A tryptophan on a helix, its broad ring set in a surface crowded with arginines, is the landmark of this binding site. The target is a transposon Tn7 transposition protein TnsD C-terminal domain-containing protein from Gammaproteobacteria, possibly a single domain of it, and the binder is a helical miniprotein of 80 residues.

Target sequence: MHGIKLNLKPKQLNENLKQRIIRLARLGVHRLRISQVCRIGIGSIEQVIASVSGLVEWRKQCHWESKRRCYRVQVQRYRQRCPDALRRDIKADCNAAFFWLYMNDSDWLELALPPPTAARVRR

Starting binder: MTAEELVEKLKKKPGESDDDWALRLDDLEKEGESILKEYGEDAFEEAFEVLEEENKDPEDPDGIFSLMFLNALFIKAFLN

Structure prediction before any mutation:
């Protein structure tokens, strides 16, 4: 241990810093990033987040909505670039977006995809 | 630049489809950090509070979508 960091302690957790952690957490900022910005250990960040009623579930919801928007846009932009693309092309070239939307947002995905190439059913 | 202006840029406009809204927000994100920094960190935090208060229904995805996008802009502008 070099001892050079004896005067570079992590910041003390006061009420102002706690409120900053909570605001960053409500914005969905990753715990590691909050730790870096606030210079507070990840364990303390987790304790603060867990201490706020509903914040853990709010963060999960934020992440879910962010993925949905991001993946929807990926499909929309792909179709704009490749207007003749088939469903299999979108599945191959937007793989993560396709499977996430299939599992989590399938009604939207069905409307966003081109019709199936096989005309076995017309409705 | 004010929090009200930022909230207005982020919210879904009357008659705007979900898809057009998402594309408009994607374009806003691509405009870069310098334009977003004109609002200042305090305006972003105030905008978050306004949107969080207006999003009292956890089953309303528009409010959650606005908050998640605000988060992405905040990270881009002030935490990177």
């Amino acid at each position: 241990m070099h001892g050079i960091k004896l005067n570079l302690k992590p910041k003390q957790l006061n009420e102002n810093l706690k409120q900053r952690i909570i605001r960053l957490a409500r914005l969905g900022v990753h715990r590691l990033r909050i730790s870096q910005v606030c210079r507070i250990g990840i364990g303390s960040i987790e304790q603060v987040i867990a201490s706020v009623s509903g914040l853990v579930e709010w963060r999960k919801q934020c992440h879910w909505e962010s993925k949905r928007r991001c993946y929807r846009v990926q499909v929309q932009r792909y179709r704009q670039r490749c207007p003749d693309a088939l469903r299999r092309d979108i599945k191959a070239d937007c793989n993560a977006a396709f499977f996430w939307l299939y599992m989590n947002d399938s009604d939207w995905l069905e409307l966003a995809l081109p019709p199936p190439t096989a005309a076995r059913v017309r409705r | 630049m004010t929090a009200e202006e930022l909230v207005e840029k982020l919210k879904k406009k009357p008659g705007e489809s979900d898809d057009d809204w998402a594309l408009r927000l994607d374009d806003l994100e691509k405009e870069g950090e310098s334009i977003l920094k004109e609002y200042g960190e305090d305006a972003f935090e105030e905008a978050f509070e306004v949107l969080e208060e207006e999003n009292k229904d956890p089953e309303d995805p528009d409010g959650i979508f606005s908050l998640m996008f605000l988060n992405a802009l905040f990270i881009k502008a002030f935490l990177n």

Nothing here is measured at the bench: all structures and binding effects are computed predictions.

That tryptophan is the target's W58. In the starting design, binder helix 4 lies against it, helix 3 offers acidic side chains to target R23 and R26, and helix 2 runs past target R69, V73, Q76 and R77. Each variant is made from the best design so far, called the reference, and compared with it. Substitutions are always in the binder.

Q: What does F65→R, in helix 4, do to the starting design?

A: The variant outperforms it in silico and becomes the reference. The phenylalanine rests against target R69, whereas the arginine lies near target R68, a like charge that hardly explains a gain. However, the binder also shifts: its M68 leaves target S66 for W58 and Q61, and its L23 reaches target V73. The benefit may come from this new seating.

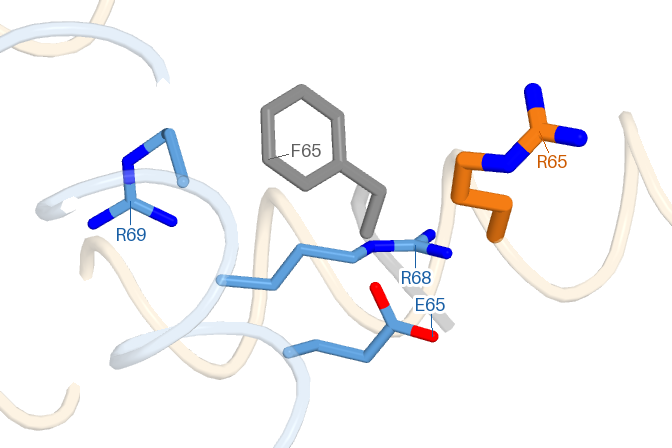
F65→R, with the old side chain in gray, the new one in orange, and target E65, R68 and R69 in blue. Each close-up shows one of several predicted models, with close polar atoms joined by dashes; only those that persist from model to model count as bonds in the text.

Q: How does D27→Y + A72→Q, in helices 2 and 4, fare?

A: It is expected to hurt badly and is dropped. In the reference, binder D27 forms a salt bridge with target R77, and binder A72 just grazes target S66 and R69. The variant cannot be placed reliably on the target. Losing the charge pair or crowding the alanine's small space could each be responsible.

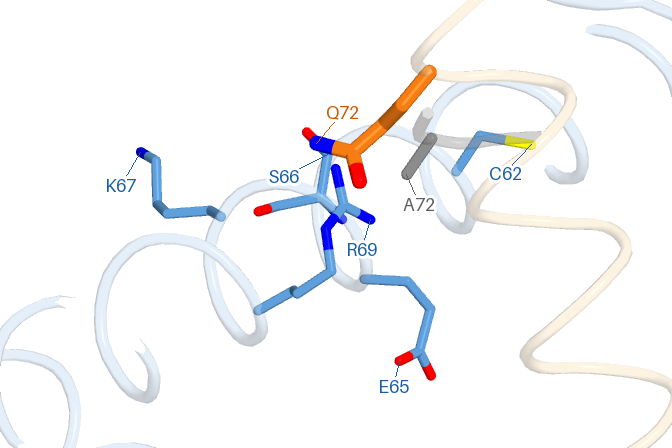
A72→Q laid onto the reference pose, with target C62, E65, S66, K67 and R69.

Q: What about L23→I + D26→E, both in helix 2?

A: This pair underperforms in silico by a wide margin. Binder L23 normally lies against target V73, Q76 and R77, while binder D26 touches V73 and pairs with R77. Both substitutions preserve chemical character, yet no dependable binding mode emerges. Side-chain shape or reach may matter here, though this variant cannot show at which position.

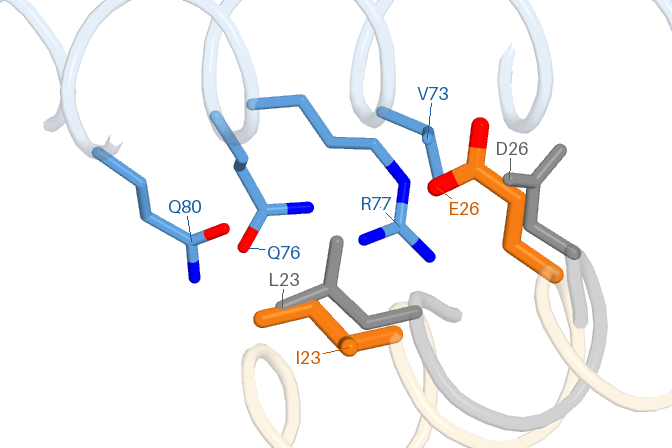
L23→I + D26→E laid onto the reference pose, with target V73, Q76, R77 and Q80.

Q: What follows from E49→M + M68→Q + N71→D, across helices 3 and 4?

A: The set is expected to hurt, so the reference stays. Binder M49 gives up the glutamate's salt bridge to target R23. Binder Q68 leaves the methionine's place against target W58, Q61, C62 and E65 to hydrogen-bond with the G28 backbone. Binder D71 trades target C62 for V29, the H30 backbone and a salt bridge with R33. As the pose shifts, binder E29 and E41 lose their bridges to target R69 and R20, and the new polar contacts apparently fail to repay the losses.

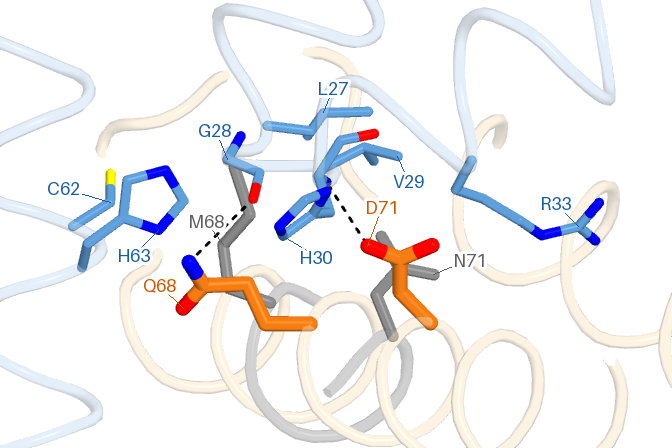
M68→Q + N71→D, with the old binder laid onto the new pose, near target G28, V29, H30, R33 and C62.

Q: Where does L23→K + F44→V, in helices 2 and 3, lead?

A: The variant underperforms severely in silico and is set aside. Its position on the target is uncertain. Lysine puts a charge where leucine meets target V73 and the positive R77, which may be unwelcome. Binder F44 has no consistent target contact, but shrinking it could disturb the binder's own packing.

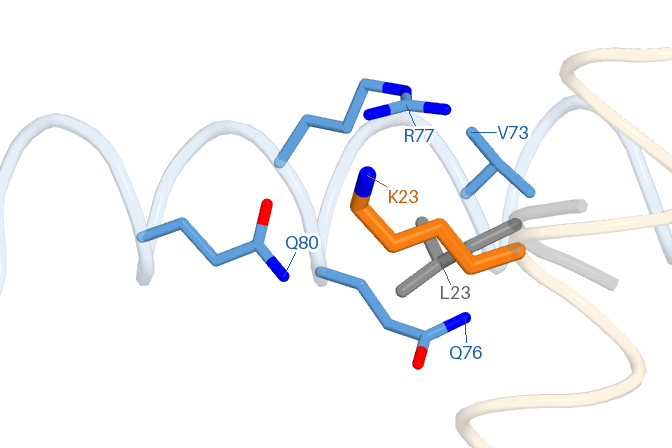
L23→K laid onto the reference pose, with target V73, Q76, R77 and Q80.

Q: And L23→K + I75→K, with the second substitution in helix 4?

A: These are expected to hurt greatly, and neither is kept. Binder I75 sits against target G28 in the reference, so both lysines replace nonpolar contact residues, and again no trustworthy pose results. Repulsion from the arginine-rich site is plausible. Suspicion falls on the repeated L23→K, although it is not isolated.

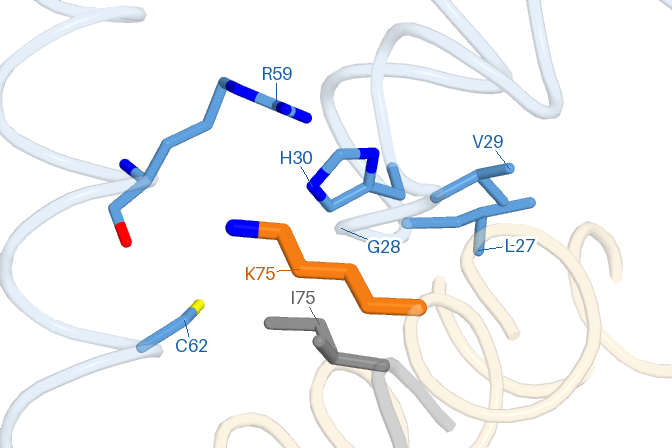
I75→K laid onto the reference pose, with target L27, G28, V29, H30, R59 and C62.

Q: How does L25→I + E46→D, in helices 2 and 3, compare?

A: It outperforms the reference in silico, and both substitutions carry forward. Binder I25 leans on target R69 just as the leucine does, and neither acid at binder position 46 holds a lasting target contact. The contacts do not explain the gain.

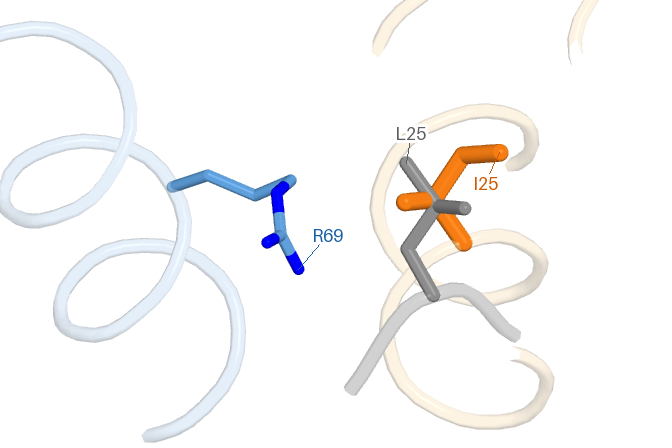
L25→I beside target R69.

Q: What happens with D26→N + E52→I + N71→D, spread over helices 2, 3 and 4?

A: The combination underperforms heavily in silico and is discarded. It removes the charges that pair with target R77 and R26. It also replaces binder N71, which in this reference touches target L27 and hydrogen-bonds to the R26 backbone. Aspartate cannot donate a hydrogen bond as asparagine can, but without a credible pose any of these substitutions could be at fault.

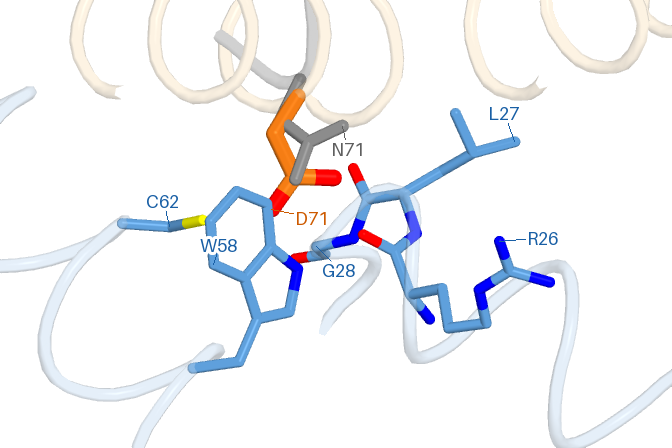
N71→D laid onto the reference pose, with target R26, L27, G28, W58 and C62.

Q: What is the effect of F69→Y alone, in helix 4?

A: It is expected to help and joins the reference. The binder's tyrosine keeps the ring contact with target R69, and nearby binder R65 gains a salt bridge to target E65. The added hydroxyl may suit these charged surroundings, although it shows no hydrogen bond of its own to the target.

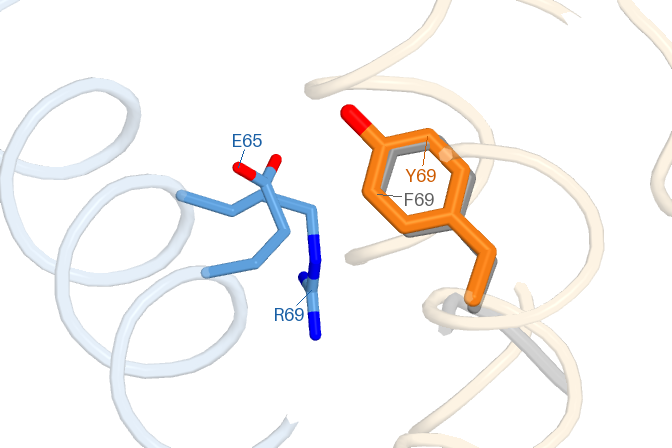
F69→Y with target E65 and R69.

Q: And L70→I, one position along?

A: This substitution is expected to hurt, so leucine stays. Either side chain only brushes target L27. Elsewhere, binder D26 loses a salt bridge to target R69, and binder E45 and F48 lose packing against target R23 and W58, respectively. Isoleucine branches closer to the backbone, which may alter how the binder's helices sit together.

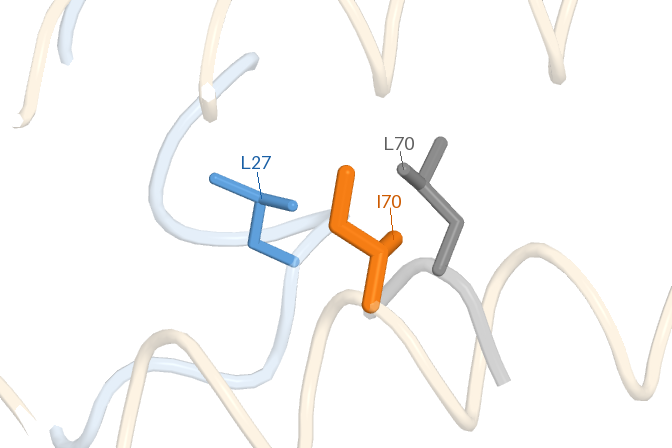
L70→I beside target L27.

Q: What comes of D26→T + I64→K + L79→G, in helix 2, helix 4 and the tail?

A: Together they outperform the reference in silico and are all adopted. Binder T26 gives up salt bridges to target R69 and R77, but hydrogen-bonds to R69 and still touches V73. Where isoleucine scarcely reaches target W58, binder K64 lies against the ring and hydrogen-bonds to target Q61, as suits a long chain with a polar tip. Binder G79 sheds most of the leucine's contact with target R33, while binder F78 gains a backbone hydrogen bond to that arginine and binder L23 loses one to target R77. No single substitution can claim the credit.

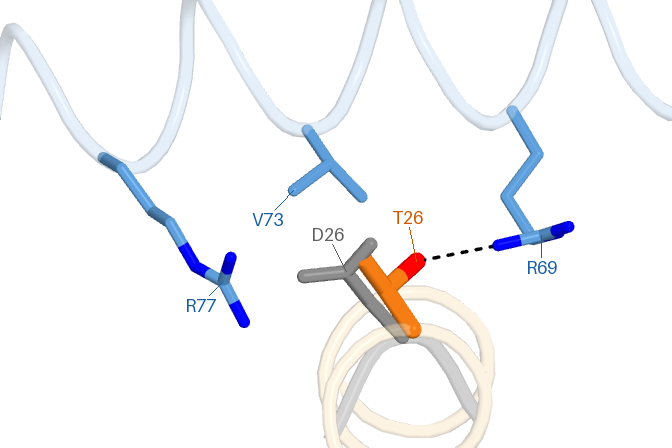
D26→T with target R69, V73 and R77.

Q: How does L23→I + S34→A + E45→S, in helices 2 and 3, turn out?

A: It roughly ties in silico, leaving the reference in place. Binder I23 keeps target V73 and Q76 but loses R77, and binder position 34 has no stable target contact either way. Binder S45 forfeits the salt bridge to target R23 and only skims R23 and L27. The lost contacts appear dispensable here.

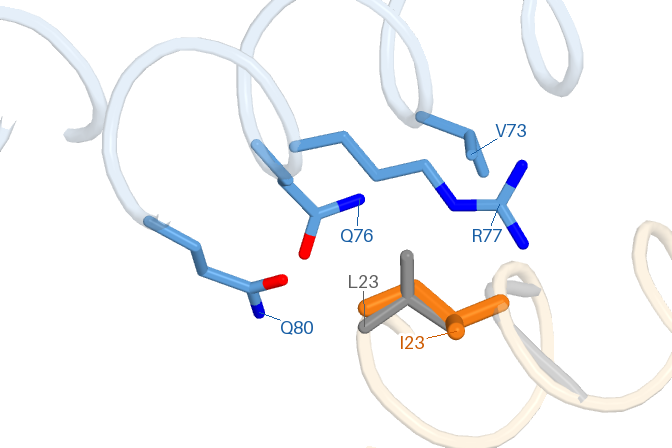
L23→I with target V73, Q76, R77 and Q80.

Q: What does E8→K + L10→V + G63→I, in helices 1 and 4, do?

A: It is expected to make little difference and is not taken up. None of these positions engages the target steadily, before or after. The backbone hydrogen bond between binder F78 and target R33 disappears, suggesting that it is not essential.

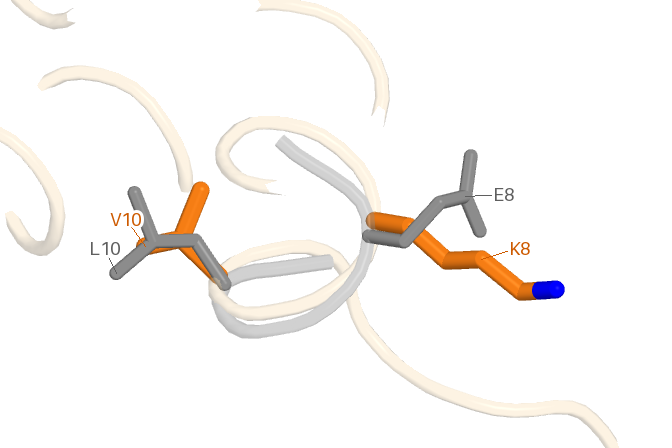
E8→K + L10→V, with no target residue near enough to draw.

Q: What about D19→N + L67→D + L70→S, in helices 2 and 4?

A: The variant underperforms drastically in silico and is rejected. In the reference, binder D19 touches target Q76 and hydrogen-bonds to W108, binder L67 rests on target W58, and binder L70 grazes target L27. The variant has no reliable placement. An acid facing W58, a changed partner for W108 or a less stable helix 4 could each contribute.

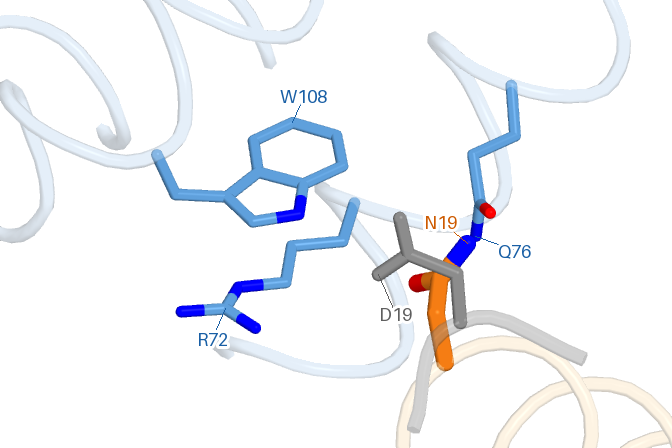
D19→N laid onto the reference pose, with target R72, Q76 and W108.

Q: How does T26→L + N71→R, also in helices 2 and 4, fare?

A: It is expected to hurt a great deal, and the reference stands. Binder L26 touches target R69 and V73 but cannot make the threonine's hydrogen bond. Binder R71 swaps a hydrogen bond to the target's R26 backbone for one to the C62 backbone, while contacting L27 and G28. Binder N80 picks up target V29 and H30, but binder L23 and I25 lose target R77 and R69, respectively. The larger side chains may unsettle helix 2.

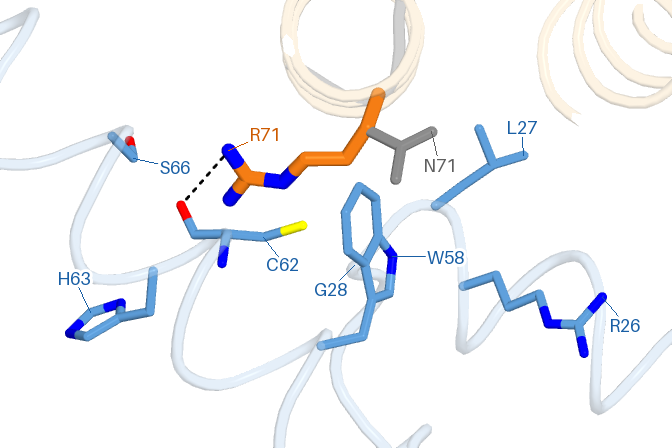
N71→R among target R26, L27, G28, W58 and C62.

Q: What does E45→S do by itself?

A: It performs about level with the reference in silico and is not retained. Serine again loses the glutamate's packing and salt bridge with target R23. With the substitution isolated, that pairing appears to add little, perhaps because water competes for the charges.

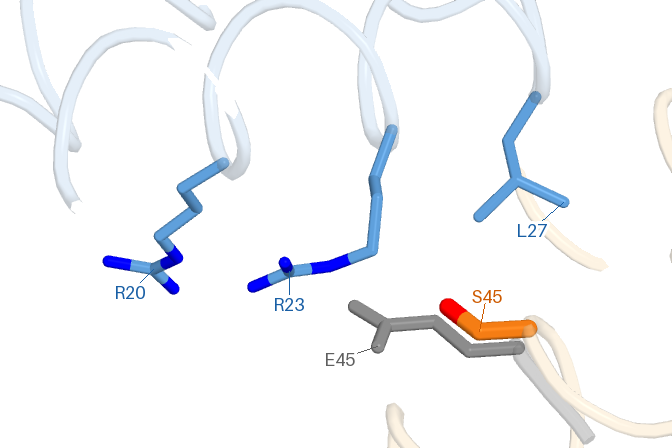
E45→S with target R20, R23 and L27.

Q: And L23→I + S34→A without it?

A: The pair is expected neither to help nor to hurt much, so the reference is unchanged. Binder I23 again holds target V73 and Q76 without R77, and binder A34 finds no regular partner. This tolerance points toward D26→E in the earlier L23→I + D26→E result, although the surrounding design now differs.

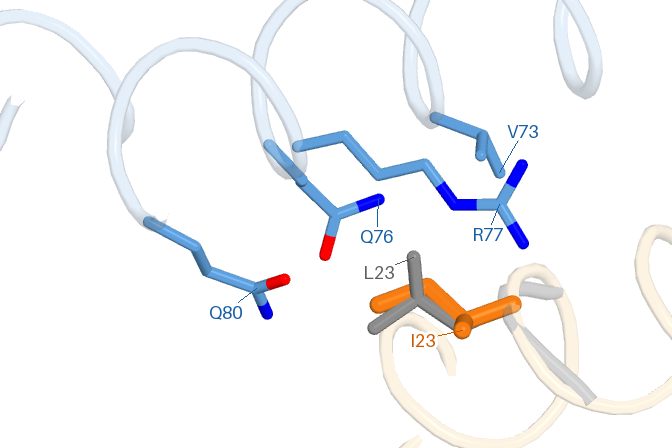
L23→I beside target V73, Q76, R77 and Q80.

The best design overall carries L25→I + D26→T + E46→D + I64→K + F65→R + F69→Y + L79→G. It far outperforms the start in silico, and its interface is predicted with confidence.

Final binder: MTAEELVEKLKKKPGESDDDWALRITDLEKEGESILKEYGEDAFEDAFEVLEEENKDPEDPDGKRSLMYLNALFIKAFGN

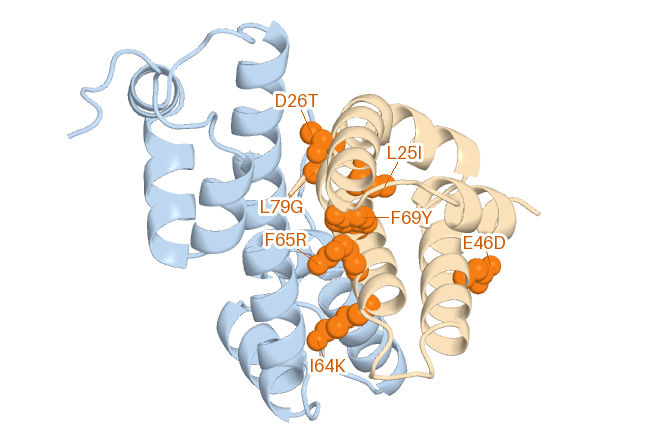
The whole final complex, with the target in pale blue, the binder in pale orange, and side chains that differ from the start as orange spheres.

The predictions favor a binder with nonpolar packing bordered by polar and acidic groups. Binder F48, L67 and M68 gather on target W58, joined by the long chain of K64, while binder F74, I75 and F78 cover the patch formed by target L24, L27, G28, V29 and V37. Binder position 23 suits leucine or isoleucine against target V73 and Q76. Target R69 is met by binder I25, T26, E29 and Y69. Tyrosine at binder position 69 and arginine at 65 are the gains supported by single substitutions.

Among polar contacts, the favored design keeps binder D19 at target W108, binder N71 at the target's R26 backbone, and binder D27 and E52 opposite target R77 and R26. Not every salt bridge is needed, since binder E45 can become serine at little predicted cost. The predictions disfavor isoleucine at binder position 70. Less certainly, because these substitutions come in groups, they also argue against lysine at 23 or 75, glutamate or leucine at 26, polar replacements at 67 or 68, and a charge of either sign at 71.